Designing a small helical binder for a Roseovarius DUF4440 domain-containing protein

The surface covered by the binder was a largely hydrophobic stretch of helix, strand and loop on the DUF4440 domain-containing protein from Roseovarius, with charged residues at its edges. The binder, an 86-residue miniprotein, laid its third helix along this surface, while its first helix met an acidic target loop.

Target sequence: MADSVTDAIEARSLEFEAAFNAGDSAAVATLYAPDAAILPPGVTRIDGREKIAAFWAGAIESGLADLDLIAAEVIATGDSALDVGTLTLSAPGENGERVVVAAKYVVHWIQIDGIWHLHRDIWNLGQ

Starting binder: PPEEDLTLEELFERKMRRVEEEVRDIIRELGADPEDEARLYGFVEQARRRLGAAETKEELSEQYAISKILLAQLLFVLKEKREEQQ

Here is the predicted structure of the unmutated complex.
């Protein structure tokens, strides 16, 4: 039971990675619930798929790439789950090099009609 | 000079100058709003502490990249706020 929910959430995380790494911010936003929010470090929360798509579009246009999400712990109850994990991504350096940046996150997932969606997504940067 | 030739302290000073310049450019572009300027100057002080804590050039590079990401996120939020006020 927990393993099958973990597998489903990991599959959605792979879709997120693929969409982000393809530069498809609209596809990234569809993985979020309609009433979802993101909580980026150092700023107020951002609500709704439209603003979330714009946020990720800006991140991609700034040169963030090579997203690799690793779920470390998934705790599920009914149609709700908490996902605590880590990620790496690359950012452009000043001389054209790629700089690897680590982060850790907590995502609250909700299941809507059998499909898991990100509902609240908070992260900080660095290890 | 190339980053390989700089000491850690010299590289820190170069990257801090670039953060400060970028923030000044953002403030000029956004116009005068004291609350937003205070947030952006606060960001500069946070970046100074973050970059100043690096003990190697590799750490400094990562912390600088993090600072750039955080600044882009702050700018996104500030622009969204202005659009909503219109």
């Amino acid at each position: 039971m927990a393993d099958s929910v973990t597998d489903a959430i990991e599959a959605r995380s792979l879709e997120f990675e693929a969409a982000f790494n393809a530069g498809d911010s609209a596809a990234v936003a569809t993985l979020y619930a309609p009433d979802a929010a993101i909580l980026p470090p150092g700023v107020t929360r951002i609500d709704g798929r439209e603003k979330i798509a714009a946020f990720w579009a800006g991140a991609i246009e700034s040169g963030l790439a090579d997203l690799d999400l690793i779920a470390a712990e998934v705790i599920a109850t009914g149609d709700s789950a908490l996902d605590v994990g880590t990620l790496t991504l690359s950012a452009p350096g000043e001389n054209g090099e790629r700089v690897v940046v680590a982060a850790k996150y907590v995502v609250h997932w909700i299941q809507i009609d059998g499909i898991w969606h990100l509902h609240r997504d908070i992260w900080n940067l660095g290890q | 000079p190339p980053e390989e030739d700089l000491t850690l302290e010299e590289l820190f000073e170069r990257k801090m100058r670039r953060v400060e310049e970028e923030v000044r450019d953002i403030i000029r572009e956004l116009g005068a709003d004291p609350e937003d300027e205070a947030r952006l100057y606060g960001f500069v002080e946070q970046a100074r502490r973050r970059l100043g804590a690096a003990e190697t050039k590799e750490e400094l590079s990562e912390q600088y990249a993090i600072s750039k990401i955080l600044l882009a996120q702050l700018l996104f939020v500030l622009k969204e706020k202005r659009e909503e006020q219109q």

All the structures and outcomes here were computed, and none was tested experimentally. Each step edited the best design so far, which we call the parent sequence.

Step 1. We begin with K15→R + F76→L. Binder K15, in helix 1, formed a salt bridge with target E94, and F76, in helix 3, rested against target I46, A54 and F55. Predicted affinity for the variant fell sharply. It could not be placed reliably on the target, so its contacts were unknown. Arginine preserved the charge, making the lost aromatic ring a suspect, but neither edit was isolated.

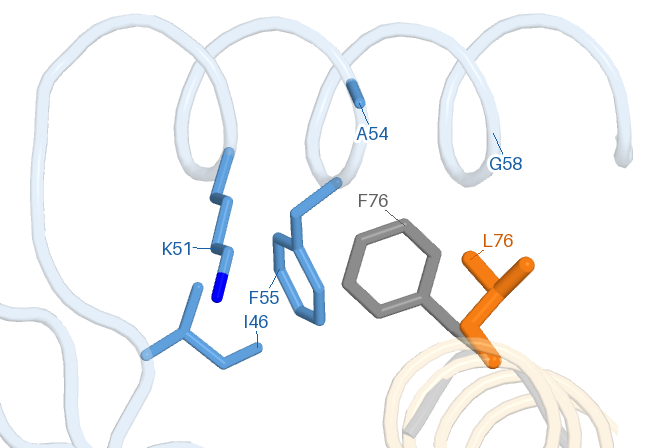
F76→L overlaid on the parent's pose near target I46, A54 and F55, with the old side chain gray, the new one orange and target residues blue. In every panel, a dashed line is a polar contact in that particular model; only those that persist from model to model count as bonds in the text.

Step 2. K15→M, on its own, removed the lysine that paired with target E94. Applied to the parent sequence, it was predicted to favor binding, and it was carried forward. Methionine lay against E94, binder R14 gained a salt bridge to that glutamate, and binder R18 added a hydrogen bond to its backbone. Binder Y64 lost its hydrogen bond to E94, and V77 its contact with target I46. A flexible nonpolar chain probably cushioned the glutamate while the neighboring arginines supplied the charge.

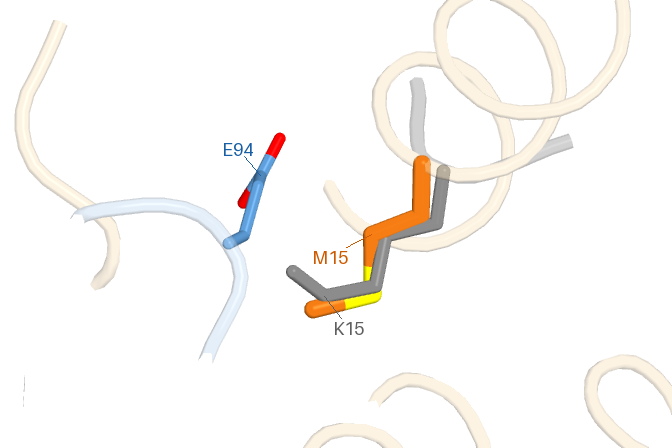
K15→M beside target E94.

Step 3. L70→Q + F76→W altered helix 3, where L70 touched target P41 and L125 and F76 covered I46, A54 and F55. With these edits, the binder was expected to bind much less tightly. Tryptophan kept the ring's partners, but glutamine only grazed P41 and L125. A polar amide on that nonpolar patch was a plausible cost, although the bulkier ring could also have contributed.

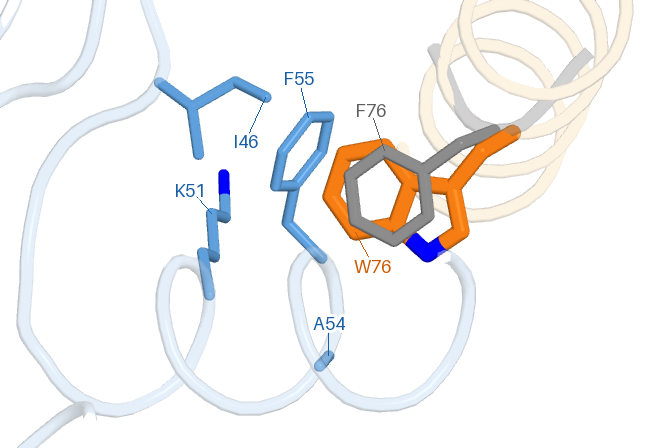
F76→W with target I46, K51, A54 and F55.

Step 4. Q73→K replaced the helix 3 glutamine that leaned on target F55. Judged against the parent sequence, the variant's modelled hold was far looser. No dependable bound arrangement emerged. Presumably a long, positively charged side chain was hard to accommodate among the nonpolar residues at the middle of the interface.

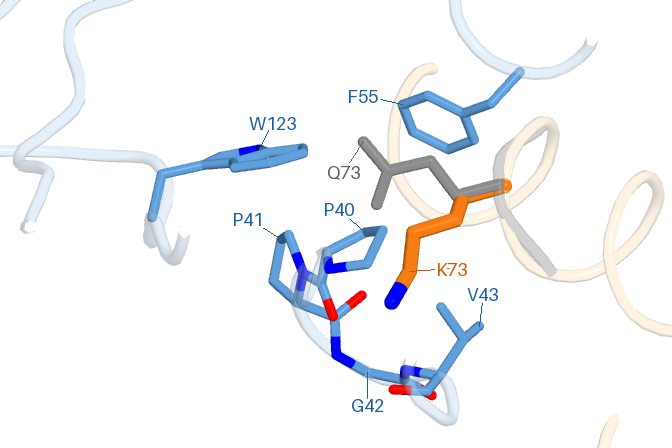
Q73→K superimposed on the parent's pose, near target P41, V43, F55 and W123.

Step 5. Next came E62→R + Q73→N. Binder E62, in helix 3, by now only skimmed the target strand from V99 to A102, while Q73 touched F55. Predicted affinity went up, and both edits joined M15 in the parent sequence. Arginine remained on the fringe, but asparagine hydrogen-bonded to the backbone of target P41 and nestled against V43 and F55. The shorter amide looked the likelier source of the gain, since it had found a polar partner, though it was not tested alone.

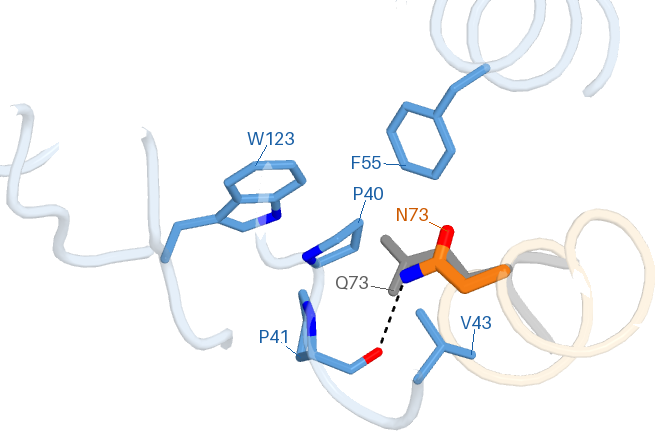
Q73→N among target P40, P41, V43, F55 and W123.

Step 6. R62→V + E84→Q changed opposite ends of helix 3. R62 brushed target V99 and V100, and E84 formed a salt bridge with target K51. Applied to the parent sequence, the pair disfavored binding in the prediction. Valine was as peripheral as arginine, and glutamine scarcely reached K51, which paired with binder E80 instead. That substitute may not have made up for the original bridge, or the loss may have come from position 62.

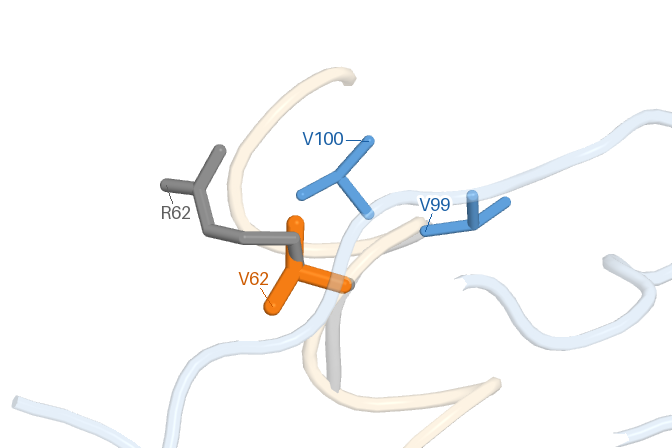
R62→V next to target V99 and V100.

Step 7. F76→L now appeared alone, replacing the ring that spanned target I46, A54 and F55. With leucine there, the binder was expected to bind less tightly. It retained F55 but lost I46 and A54, while binder E80 came up against target K51. Leucine is hydrophobic too, so the patch apparently needed the breadth of a ring as well.

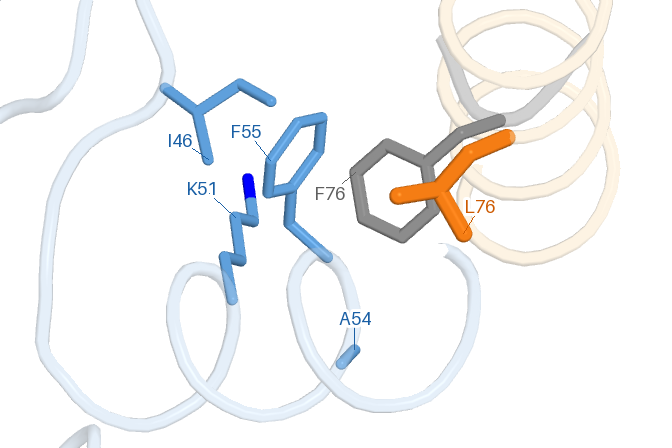
F76→L with target I46, K51, A54 and F55.

Step 8. In L75→K + V77→A, both in helix 3, L75 had no lasting target contact and V77 touched target V43. The variant's computed hold was neither firmer nor looser than the parent's, and it was not kept. Lysine stayed clear of the target and alanine still reached V43, although binder L74 lost touch with that residue. A methyl group seemed sufficient at position 77.

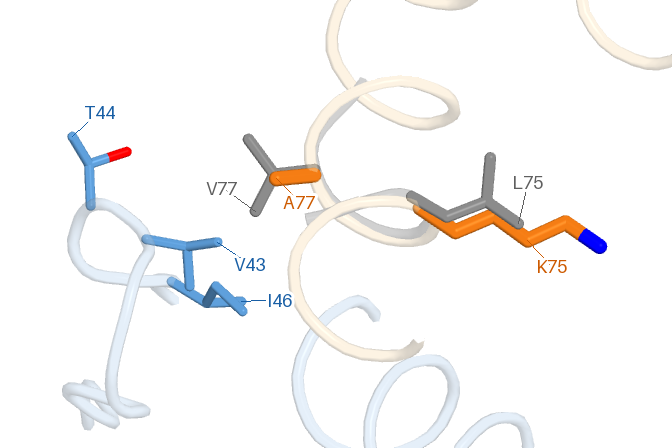
V77→A and L75→K, with target V43, T44 and I46.

Step 9. M15→Q + K68→M exchanged the methionine lying against target E94 and a helix 3 lysine with no regular target partner. Predicted affinity went down. Glutamine made only glancing contact with E94, and the new M68 found no partner either. This fitted the idea that position 15 helped through nonpolar packing, though an effect from position 68 could not be excluded.

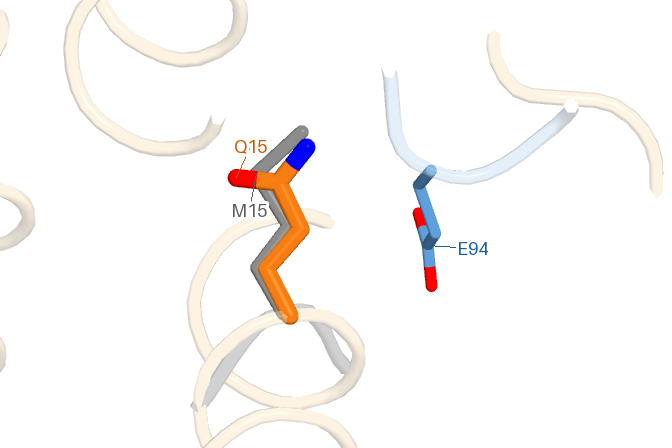
M15→Q beside target E94.

Step 10. D33→P changed a binder loop residue that lay away from the target. Applied to the parent sequence, it was modelled as binding-neutral and was left behind. Proline made no contact either, and the loss of binder R18's hydrogen bond to the target E94 backbone had no evident cost. The loop presumably tolerated a more rigid residue.

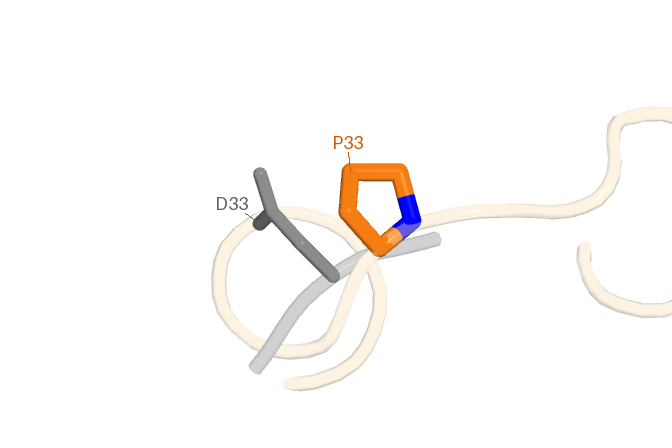
D33→P, with no target residue near enough to show.

Step 11. Y64→F + E83→A involved a helix 3 tyrosine resting on target G93 and E94, and a glutamate with no sustained target contact. With this pair, the binder was expected to bind about as tightly, so the parent stood. Phenylalanine covered the same residues, and alanine stayed out of the interface. The tyrosine hydroxyl, whose hydrogen bond had disappeared in step 2, seemed dispensable.

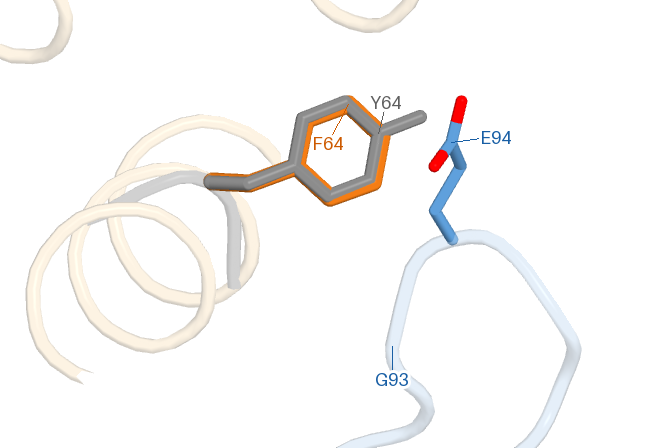
Y64→F against target G93 and E94.

Step 12. R39→E + Y64→F combined that same edit over target G93 and E94 with a charge reversal in helix 2, where R39 had no steady partner. Judged against the parent sequence, the predicted hold was much the same, and neither edit was retained. The ring stayed put, E39 remained unengaged, and binder V77 regained target I46. Position 39 was probably too remote for its charge to matter.

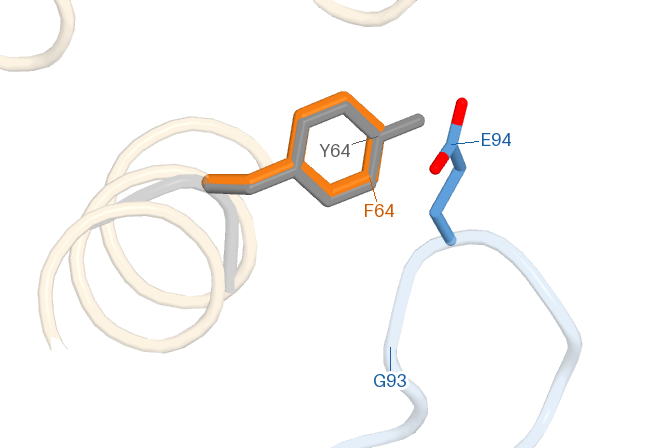
Target G93 and E94 with the binder's Y64→F edit.

Step 13. I66→A + I69→K struck the middle of helix 3. I66 sat on target V101 and L125, and I69 was surrounded by target L64, A91, V101 and L125. Predicted affinity dropped steeply. The modelling could not settle on a docked position. Shrinking one isoleucine likely left a gap, and replacing the other likely pushed a charge into a hydrophobic hollow, but their shares could not be separated.

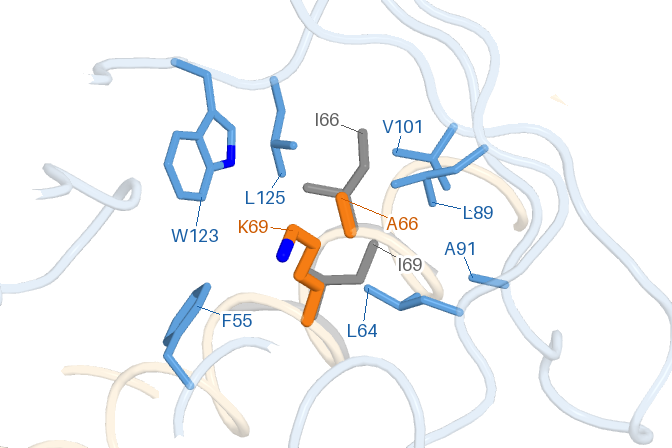
I69→K and I66→A near target L64, A91, V101 and L125.

Step 14. Y64→T + N73→E replaced the ring over target G93 and E94 and the amide that bonded to the P41 backbone and touched V43 and F55. Applied to the parent sequence, these edits were computed to disfavor binding. Threonine reached only E94. Glutamate lay against P40, P41 and F55 without the hydrogen bond, as expected of a carboxylate, which cannot donate one. Around target E94, binder K68 gained a salt bridge, while R14 lost its own and R18 lost its backbone bond. Either edit could have been responsible.

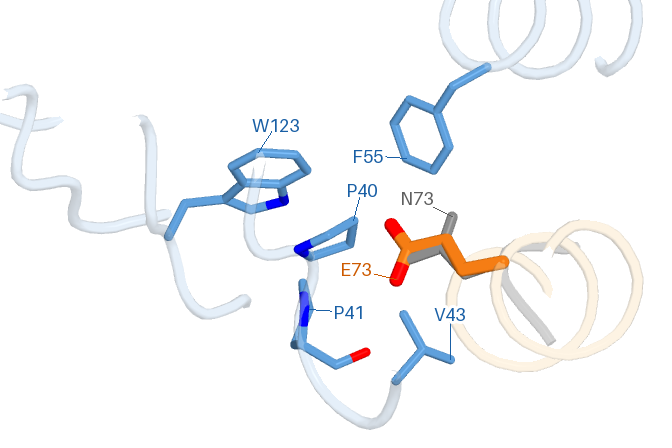
N73→E among target P40, P41, V43, F55 and W123.

Step 15. R39→Y + F76→M changed the unengaged helix 2 arginine and the ring on target I46, A54 and F55. With these edits, the binder was expected to bind less tightly. Tyrosine merely brushed target G42. Methionine touched F55 and G58 but gave up I46 and A54, and binder E80 formed a salt bridge with K51. The resemblance to leucine in step 7 pointed toward the missing ring.

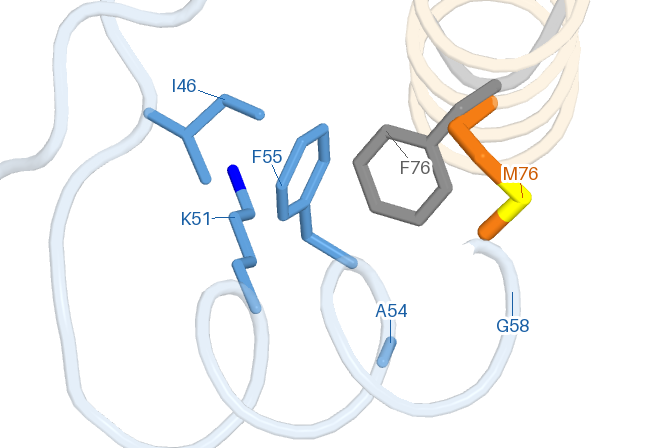
F76→M with target I46, A54, F55 and G58.

Step 16. Y64→F, now alone, removed just the hydroxyl from the ring on target G93 and E94. The variant's modelled hold was neither firmer nor looser, and tyrosine stayed. The contacts were unchanged, supporting the view that the flat ring did the work against this loop.

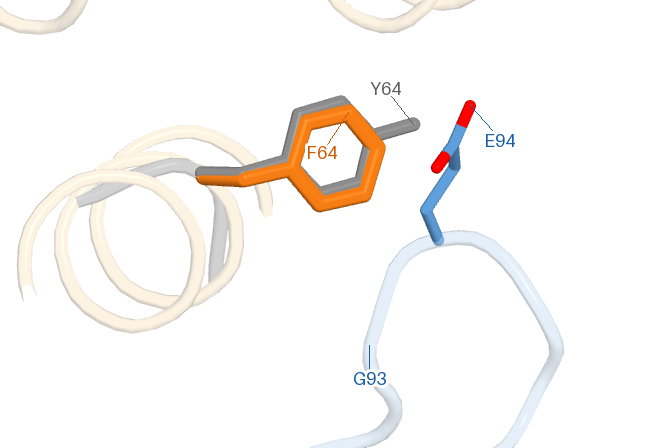
Y64→F alongside target G93 and E94.

Step 17. R49→E reversed the charge of a helix 2 residue that stood apart from the target. Predicted affinity stayed about the same, and the edit was not adopted. Glutamate was equally detached, which probably explained the indifference.

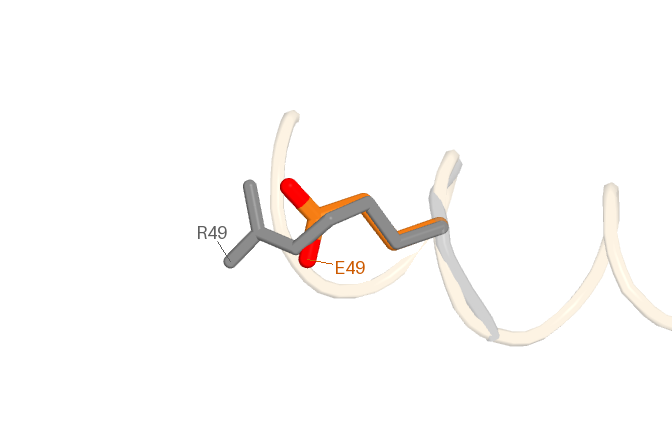
R49→E, with no target residue within drawing range.

Step 18. E3→V replaced a glutamate in the binder's N-terminal loop that lay near the like charge of target E97. Applied to the parent sequence, it was predicted to be binding-neutral and was not carried on. Valine lightly brushed target E94 and N95, and binder R18 lost its backbone hydrogen bond to E94. Any repulsion at this exposed edge was probably weak.

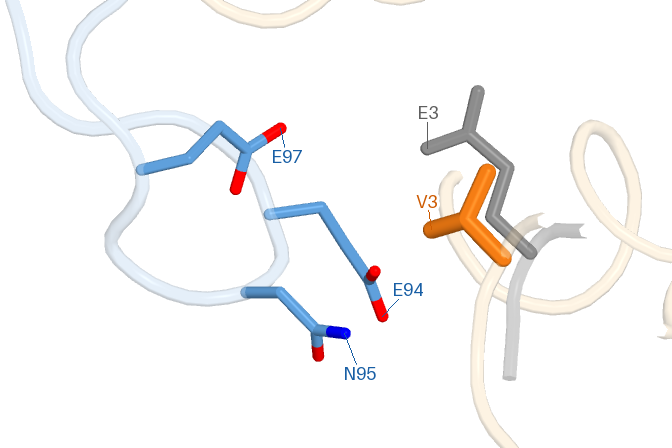
E3→V near target E94, N95 and E97.

Step 19. L70→P replaced the helix 3 leucine that touched target P41 and L125. With proline, the binder was expected to bind less tightly. The new residue hardly reached P41, G42 or L125, although binder R62 settled against target V99. As with glutamine, the leucine's packing was lost, and proline may also have strained the helix.

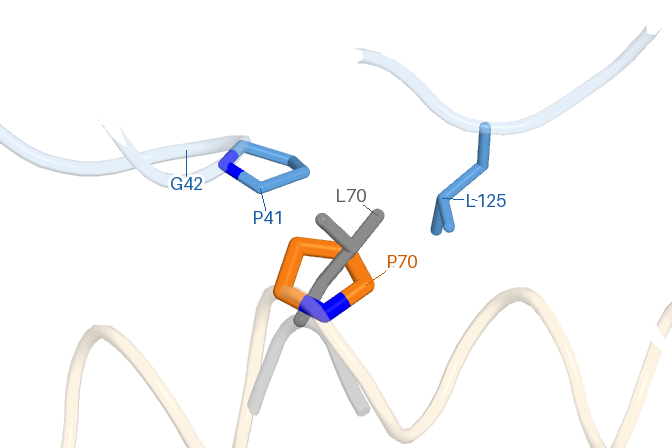
L70→P near target P41, G42 and L125.

The best design overall was the one from step 5, carrying K15→M + E62→R + Q73→N. It was predicted to bind far better than the starting binder, through a confidently modelled interface.

Final binder: PPEEDLTLEELFERMMRRVEEEVRDIIRELGADPEDEARLYGFVEQARRRLGAAETKEELSRQYAISKILLANLLFVLKEKREEQQ

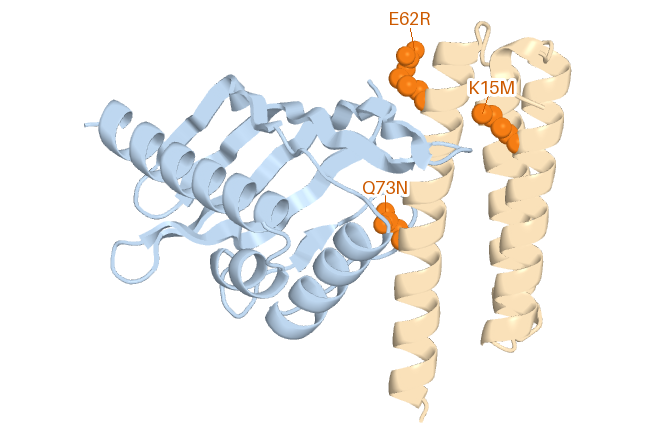
The final complex, with the target pale blue, the binder pale orange and side chains that differ from the start shown as orange spheres.

What, then, did this target want? The predictions favored a hydrophobic face on binder helix 3, with I66 and I69 over target V101 and L125, leucine at 70 against P41 and L125, and phenylalanine at 76 across I46, A54 and F55. Within that face, they favored a short, neutral hydrogen-bond donor at 73, where asparagine reached the P41 backbone.

At the edges, the preferred arrangement enclosed target E94 with binder M15, R14, R18 and either tyrosine or phenylalanine at 64, and kept binder E84 opposite target K51. Binder positions 3, 33, 39, 49, 75, 77 and 83 tolerated substitution with little predicted change.

The predictions argued against a charge at 73, proline at 70 and a non-aromatic residue at 76. On the less direct evidence of paired edits, they also discouraged small or polar replacements at 66, 69 and 70, and glutamine at 15.